Designing a minibinder against a bacterial DNA gyrase inhibitor

Target, the DNA gyrase inhibitor: MTDSKIETTSAAAYIFMRRTGAYGAENAALMESFKAWLRSRNLLEEDSVILGIAQDDPAVTPPERCRYDVCFLTDDCRKRFEGTFDPVSGNRIEYGTTGGGVYAVFTIEHSAHAVEQAWNNLFAELSKYRLTVDRSRPVVERYACTMVRNHLCEICVPIQQPAG

Starting binder: MEEEINLDKEKFTSYGRPFLAMRLAERRERGRATPEARRVLEELLAEMTEEQREGILEYARRAARR

Backbone model:
């Protein structure tokens, strides 16, 4: 089931782990590792939001250089986690921000298959609503805990606003 | 100055191939696709569902008119 909306998001801060390599199933492993780390630190709360950010355009970025960030939105974690290293996964905790902006947001099932299908169907969905990707910003997978509890998540596609 | 596109579709996963197809379709709509790029595009489209194919081609037509 797909539901869509147009959303303007604010800039936000986050901590993240990064995997570099072809976008696909191995990014799900990073997401599971990051969630396990967050749980071990008792960081996940009812209103927590985790993002998966495909930082690079795969059409023009070699697969071995494609960066995928799993991000935990929080304003105050930078000081607590600066220089932190997850010994279980071997990943470093880093700091980043989103710039915000306008997104087409599609609600999907919280499953690896549904996420893969959302990527495969991305341009069909954009064409249905006559939307144009803003190539200067990444596609974002959004996993709000409140939605994940209901077996849902979101694909947020950065879009250009029509002239108004 | 067009971005350089990797035409070796076997170096892309299923997550990357729709983006490759979209960029190649956009080039074709603008009359800038080489014969190799057209072949790769047709191979990619043949692997897609009808809805996915129509979506990419429709998107590319709109994008090329900007």
């Amino acid at each position: 089931m797909t539901d869509s909306k147009i959303e303007t998001t604010s800039a936000a801060a986050y901590i993240f782990m990064r995997r570099t390599g072809a976008y696909g199933a191995e990014n799900a492993a990073l997401m599971e590792s990051f969630k396990a780390w967050l749980r071990s630190r008792n960081l996940l709360e009812e209103d927590s939001v985790i993002l998966g950010i495909a930082q690079d355009d795969p059409a023009v970025t070699p697969p071995e250089r494609c960066r995928y960030d799993v991000c935990f939105l929080t304003d105050d974690c930078r000081k607590r986690f600066e220089g932190t290293f997850d010994p279980v996964s071997g990943n470093r905790i880093e700091y980043g921000t989103t710039g915000g902006g306008v997104y087409a947001v599609f609600t999907i099932e919280h499953s690896a298959h549904a996420v893969e299908q959302a990527w495969n169907n991305l341009f069909a969905e954009l064409s249905k609503y006559r939307l144009t990707v803003d190539r200067s910003r990444p596609v974002v997978e959004r996993y709000a805990c409140t939605m994940v509890r209901n077996h849902l998540c979101e694909i947020c596609v950065p879009i250009q606003q029509p002239a108004g | 100055m067009e971005e350089e596109i990797n035409l070796d579709k076997e170096k892309f996963t299923s997550y990357g191939r729709p983006f490759l197809a979209m960029r190649l379709a956009e080039r074709r709509e603008r009359g800038r696709a080489t014969p190799e790029a057209r072949r790769v595009l047709e191979e990619l489209l043949a692997e897609m569902t009808e809805e996915q194919r129509e979506g990419i081609l429709e998107y590319a037509r709109r994008a090329a008119r900007r």

Every structure here is computed, and every verdict on binding comes from a prediction rather than a measurement.

1. What happens when the starting binder takes the swaps E3→I, F19→I, R23→E and R62→Y? The set is predicted to be severely damaging and is dropped. No reliable pose emerges, so only the old contacts offer clues. F19, in the binder's first helix, lies against target P58, W119, L122 and F123, while R23 forms a salt bridge with target D57. Glutamate could repel that aspartate, though any of the swaps may contribute.

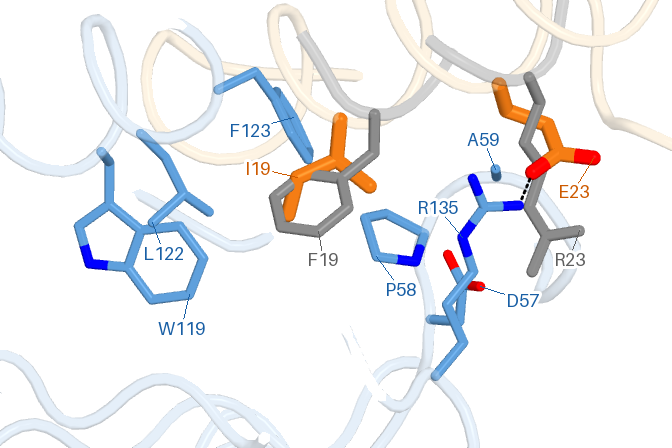
F19→I and R23→E near target D57, W119 and F123, with old side chains gray, new ones orange and target residues blue, as in all close-ups. Only one of the repeated predictions is pictured each time, with dashes for its possible hydrogen bonds; the discussion ignores those that don't recur across predictions.

2. How does the binder fare with F19→M, M22→F, I56→V and R66→Q? Together they are predicted to be advantageous, making this the best design so far. M19 keeps only target F123 of its former partners, but the F22 ring reaches both F123 and target R135. V56 still touches F123. Binder Y15 gains target A54 and P58, and binder L20 gains A59, while binder S14 loses its hydrogen bond to E116. The benefit may come from this redistributed packing.

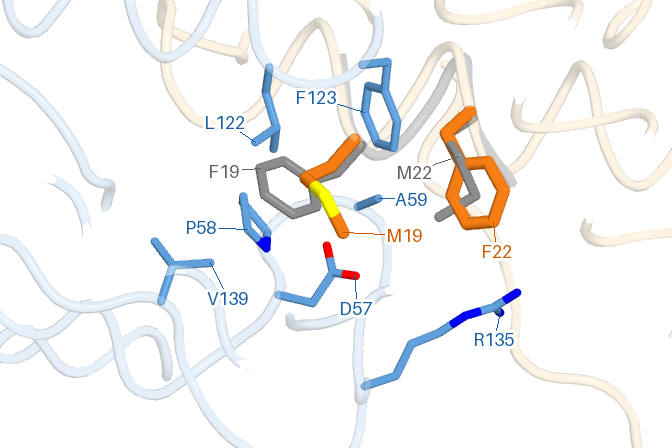
F19→M and M22→F near target P58, L122, F123 and R135.

3. What about E2→D, F12→L and T13→S in the opening loop, with R27→Y? This step is predicted to be damaging and is set aside. L12 holds target P58 but gives up A59, and binder E3 loses target V60, although S13 settles against target Y23. Positions 2 and 27 have no steady partner before or after. A looser hold on the target's loop may be the cost.

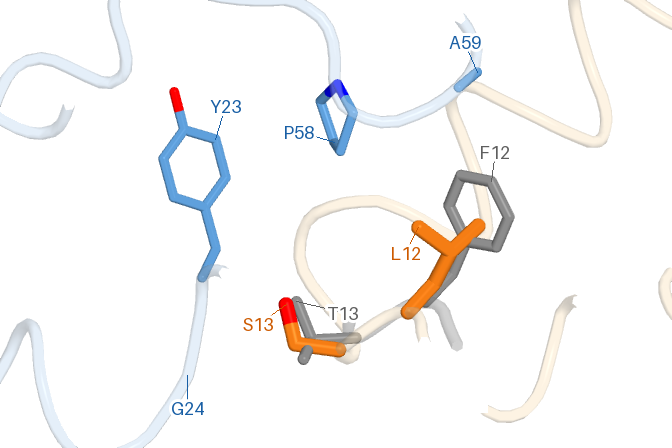
F12→L and T13→S beside target Y23, P58 and A59.

4. Can the binder accept E4→D, L20→E, V56→I and A63→N? Heavy damage is predicted, and the swaps are discarded. The variant has no dependable pose. L20 had rested on target A59, a nonpolar contact poorly suited to charged glutamate. That is a plausible cause, whereas I56 merely restores the starting residue.

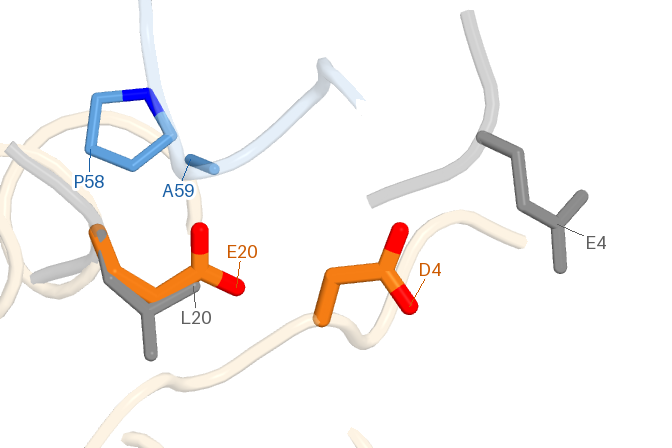
E4→D and L20→E near target P58 and A59, with the variant laid onto the earlier pose.

5. Where do F12→Y, Y15→F, Q52→I and Q66→I lead? They are predicted to be very damaging, so the design stays as it is. Y12 adds a hydrogen bond to the backbone of target A59. However, F15 trades target Y23, A54 and P58 for V115 and E116, keeping only W119. In the third helix, nonpolar I52 cannot make glutamine's hydrogen bond to target N121. These losses may outweigh the new bond.

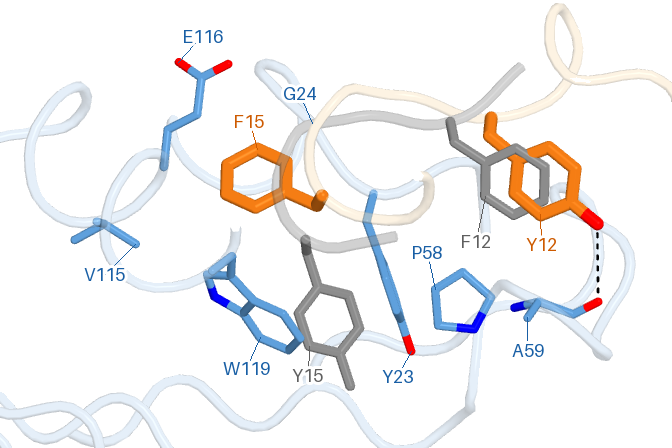
Y15→F and F12→Y among target Y23, P58, A59, E116 and W119.

6. What follows from E4→M, P18→I, L20→V and Q52→K? This group is predicted to be strongly damaging and is not kept. I18 and V20 retain their target partners, F123 and A59, and position 4 stays peripheral. K52 still touches target N120 but loses the hydrogen bond to N121, making it a suspect without proving it responsible.

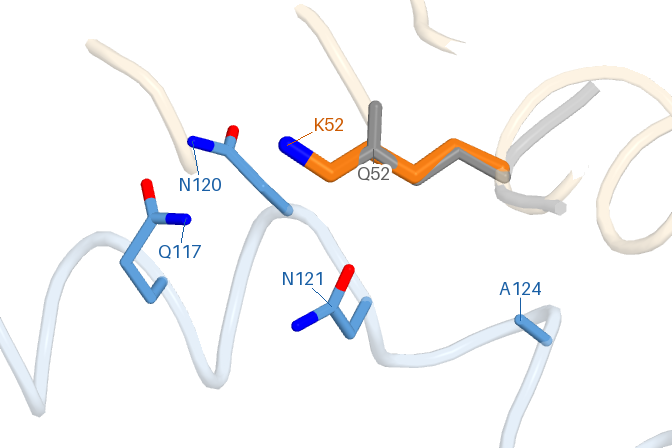
Q52→K facing target N120 and N121.

7. What does Q52→H do alone? It is predicted to be severely damaging, so glutamine stays. Histidine preserves the hydrogen bond to target N121 and packs against both N120 and N121, while binder L20 loses target A59. The contacts do little to explain so large a drop, but a hydrogen bond here is evidently not enough.

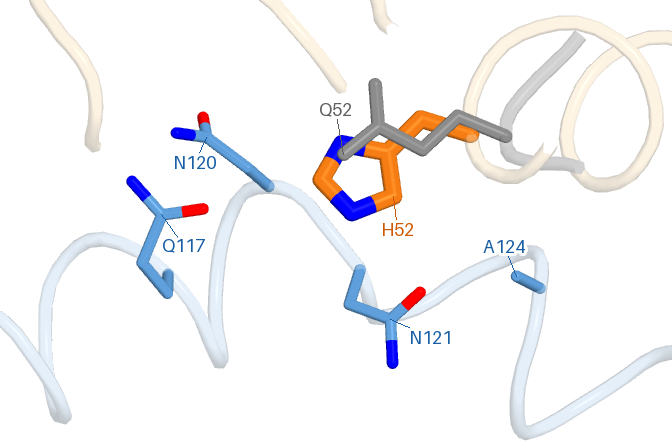
Q52→H beside target N120 and N121.

8. And Y15→L alone, in the first helix? The swap is predicted to be advantageous and joins the best design so far. Leucine touches the same target residues as tyrosine: Y23, A54, P58 and W119. Binder M19 also gains contact with target D57. Leucine's shape may suit this largely nonpolar site, covering it with less bulk and no hydroxyl to accommodate.

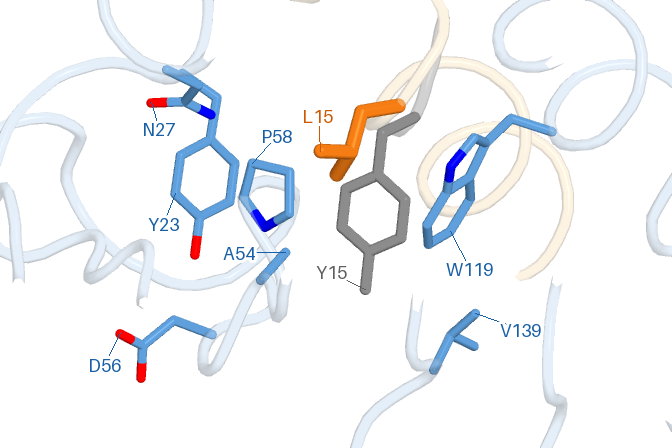
Y15→L among target Y23, A54, P58 and W119.

9. Does E4→P matter in the opening loop? It is predicted to be tolerated, with essentially no change, and E4 is retained. Either residue only grazes target A59 and V60, which probably explains why losing a charge and stiffening the backbone count for so little.

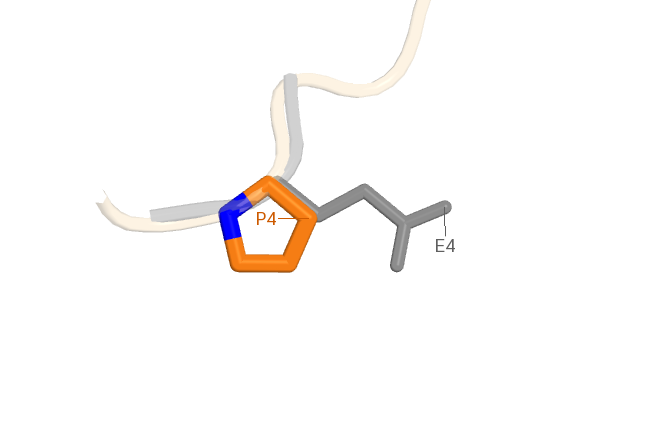
E4→P, with no target residue close enough to be drawn.

10. How do S14→N, L15→I, P18→A and G55→F work out? The prediction is that they are highly damaging, and none is adopted. With no credible pose, the new contacts are unknown. Isoleucine branches closer to the backbone than leucine and may fit poorly by target W119. G55 had made a backbone hydrogen bond to target S127, a close approach that phenylalanine could obstruct.

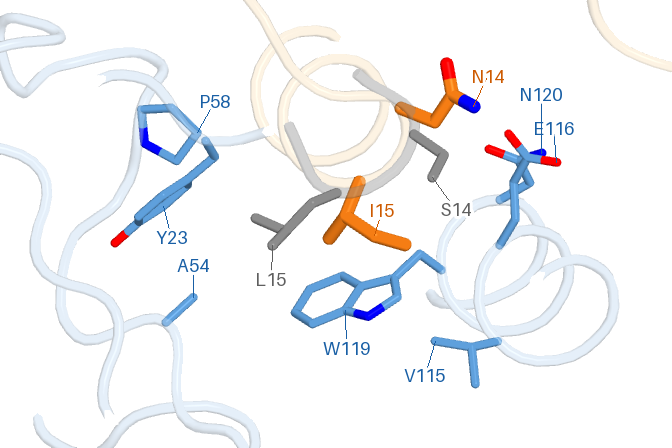
L15→I and S14→N near target P58, E116 and W119, with the variant laid onto the earlier pose.

11. What comes of N6→K, F22→Y, G55→A and Q66→L? These are predicted to be badly damaging and are left behind. The binder cannot be placed with confidence. F22 had packed against target F123 and R135, where an added hydroxyl may be awkward. Even alanine might crowd position 55 beside target S127, and N6 had shared a backbone hydrogen bond with target A59. The effects cannot be separated.

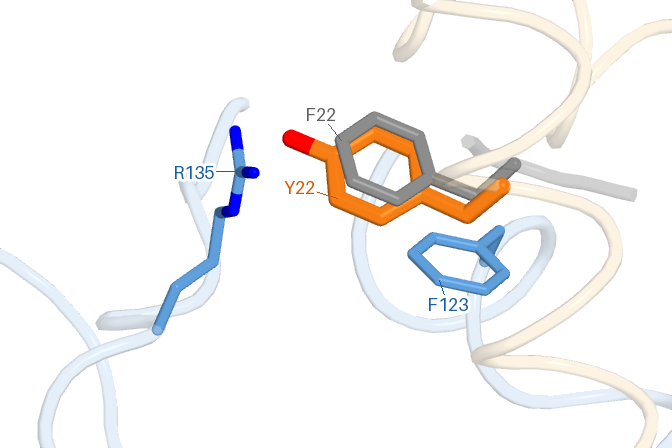
F22→Y beside target F123 and R135.

12. What if the swaps are E3→R, L15→V, P18→L and E51→P? Severe damage is predicted, and the best design so far stands. Shorter V15 keeps only target W119, although L18 now reaches W119 as well as F123. Binder Q52 and Y59 lose their hydrogen bonds to target N121 and S127, while S14 regains one to E116. Proline at 51 may disturb the third helix, which carries both lost bonds.

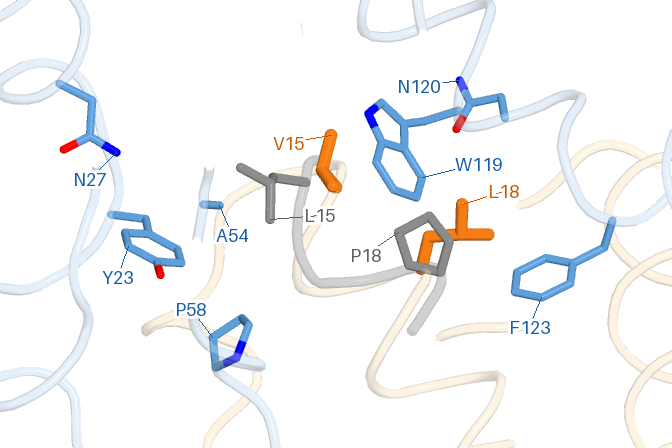
L15→V and P18→L near target Y23, P58, W119 and F123.

13. How does the interface respond to F12→I, P18→V, M19→D and E58→D? The combination is predicted to be deeply damaging and is abandoned. No trustworthy pose remains. M19 had touched target D57 and F123, so aspartate would put a negative charge beside another acid and a nonpolar ring. That mismatch is a likely contributor.

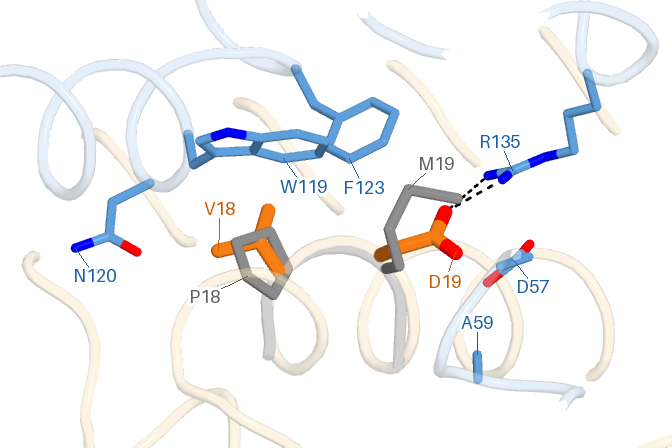
M19→D and P18→V near target D57, W119 and F123.

14. What is the effect of E3→W, E51→I, Q52→Y and Y59→G? They are predicted to be very damaging and go no further. The pose is uncertain. Y59, in the third helix, had packed against target F123, L126 and T132 and hydrogen-bonded to the backbone of V133. Glycine removes that whole side chain and tends to weaken helices. Glutamine 52 is also replaced again.

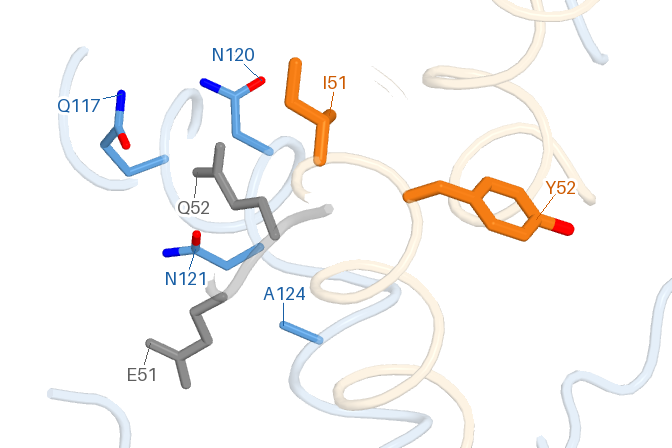
Q52→Y and E51→I near target N120, N121 and A124, with the variant laid onto the earlier pose.

15. What do F12→L, P18→M, E51→R and A63→I bring? They are predicted to be advantageous, and all four carry forward. R51 packs on target A124 and forms a salt bridge with E125, despite the like charge of nearby K128. M18 adds target N120 to its F123 contact, and binder S14 hydrogen-bonds to N120. These gains may outweigh lost packing by binder L12, L15 and M19. F12→L also appeared in step 3, so neither outcome can be pinned on it.

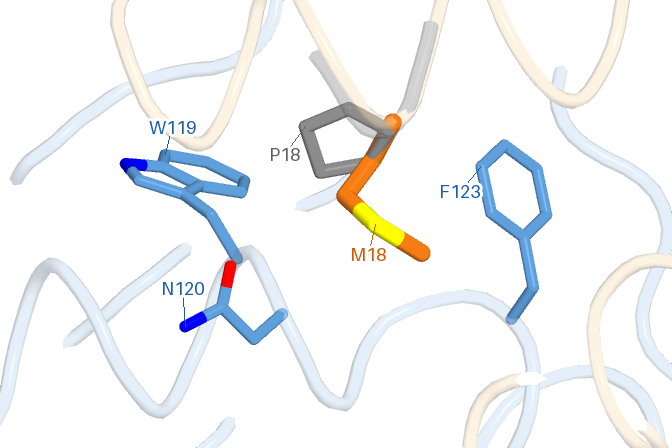
P18→M near target W119, N120 and F123.

16. How do I5→L, R23→Q, E58→I and R62→K perform? This set is predicted to be severely damaging and is not adopted. It yields no convincing pose. Neutral glutamine cannot replace R23's salt bridge with target D57. Lysine keeps R62's charge but may be unable to reproduce its hydrogen bonds to target T132 and the L131 backbone. Either loss could matter.

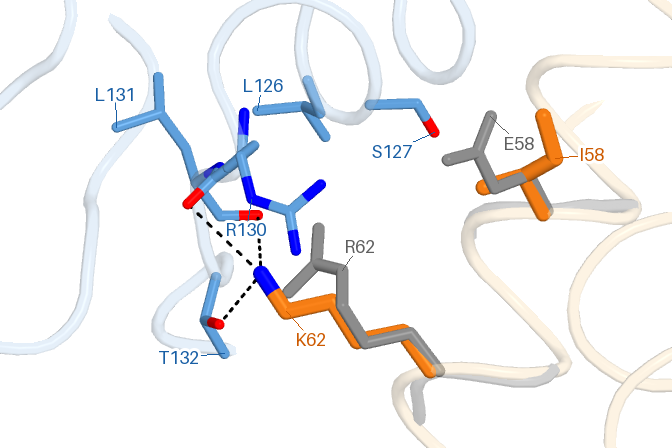
R62→K and E58→I near target S127, R130, L131 and T132.

The best design overall comes from step 15 and includes the swaps from steps 2 and 8. It is predicted to bind far better than the start, with a confidently modelled interface.

Final binder: MEEEINLDKEKLTSLGRMMLAFRLAERRERGRATPEARRVLEELLAEMTERQREGVLEYARRIARQ

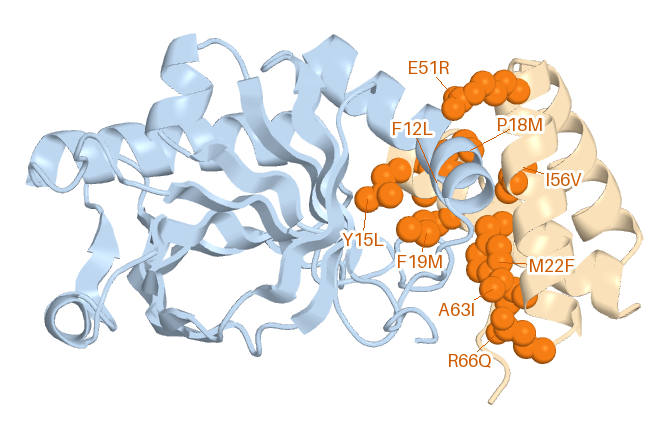
The whole final complex, with the target pale blue, the binder pale orange and side chains that differ from the start as orange spheres.

What does this target want? The predictions favor nonpolar packing around its F123, supplied by binder M18, F22, V56 and Y59, and leucine at binder position 15 against target W119. Binder L12, M19 and L20 cover the target's D57–A59 stretch. Around this packing, they favor matched charges: binder R23 with target D57, E26 with R135, and R51 with E125. Hydrogen bonds come from binder Q52 to target N121, G55 to S127, Y59 to V133, and R62 to L131 and T132.

The predictions argue against histidine at binder position 52 and, less directly, against acids at 19, 20 or 23, isoleucine or valine at 15, a side chain at 55, and replacing Y59 or R62. Only L15 and Q52 are favored by single swaps, so the other preferences rest on modelled contacts and grouped changes.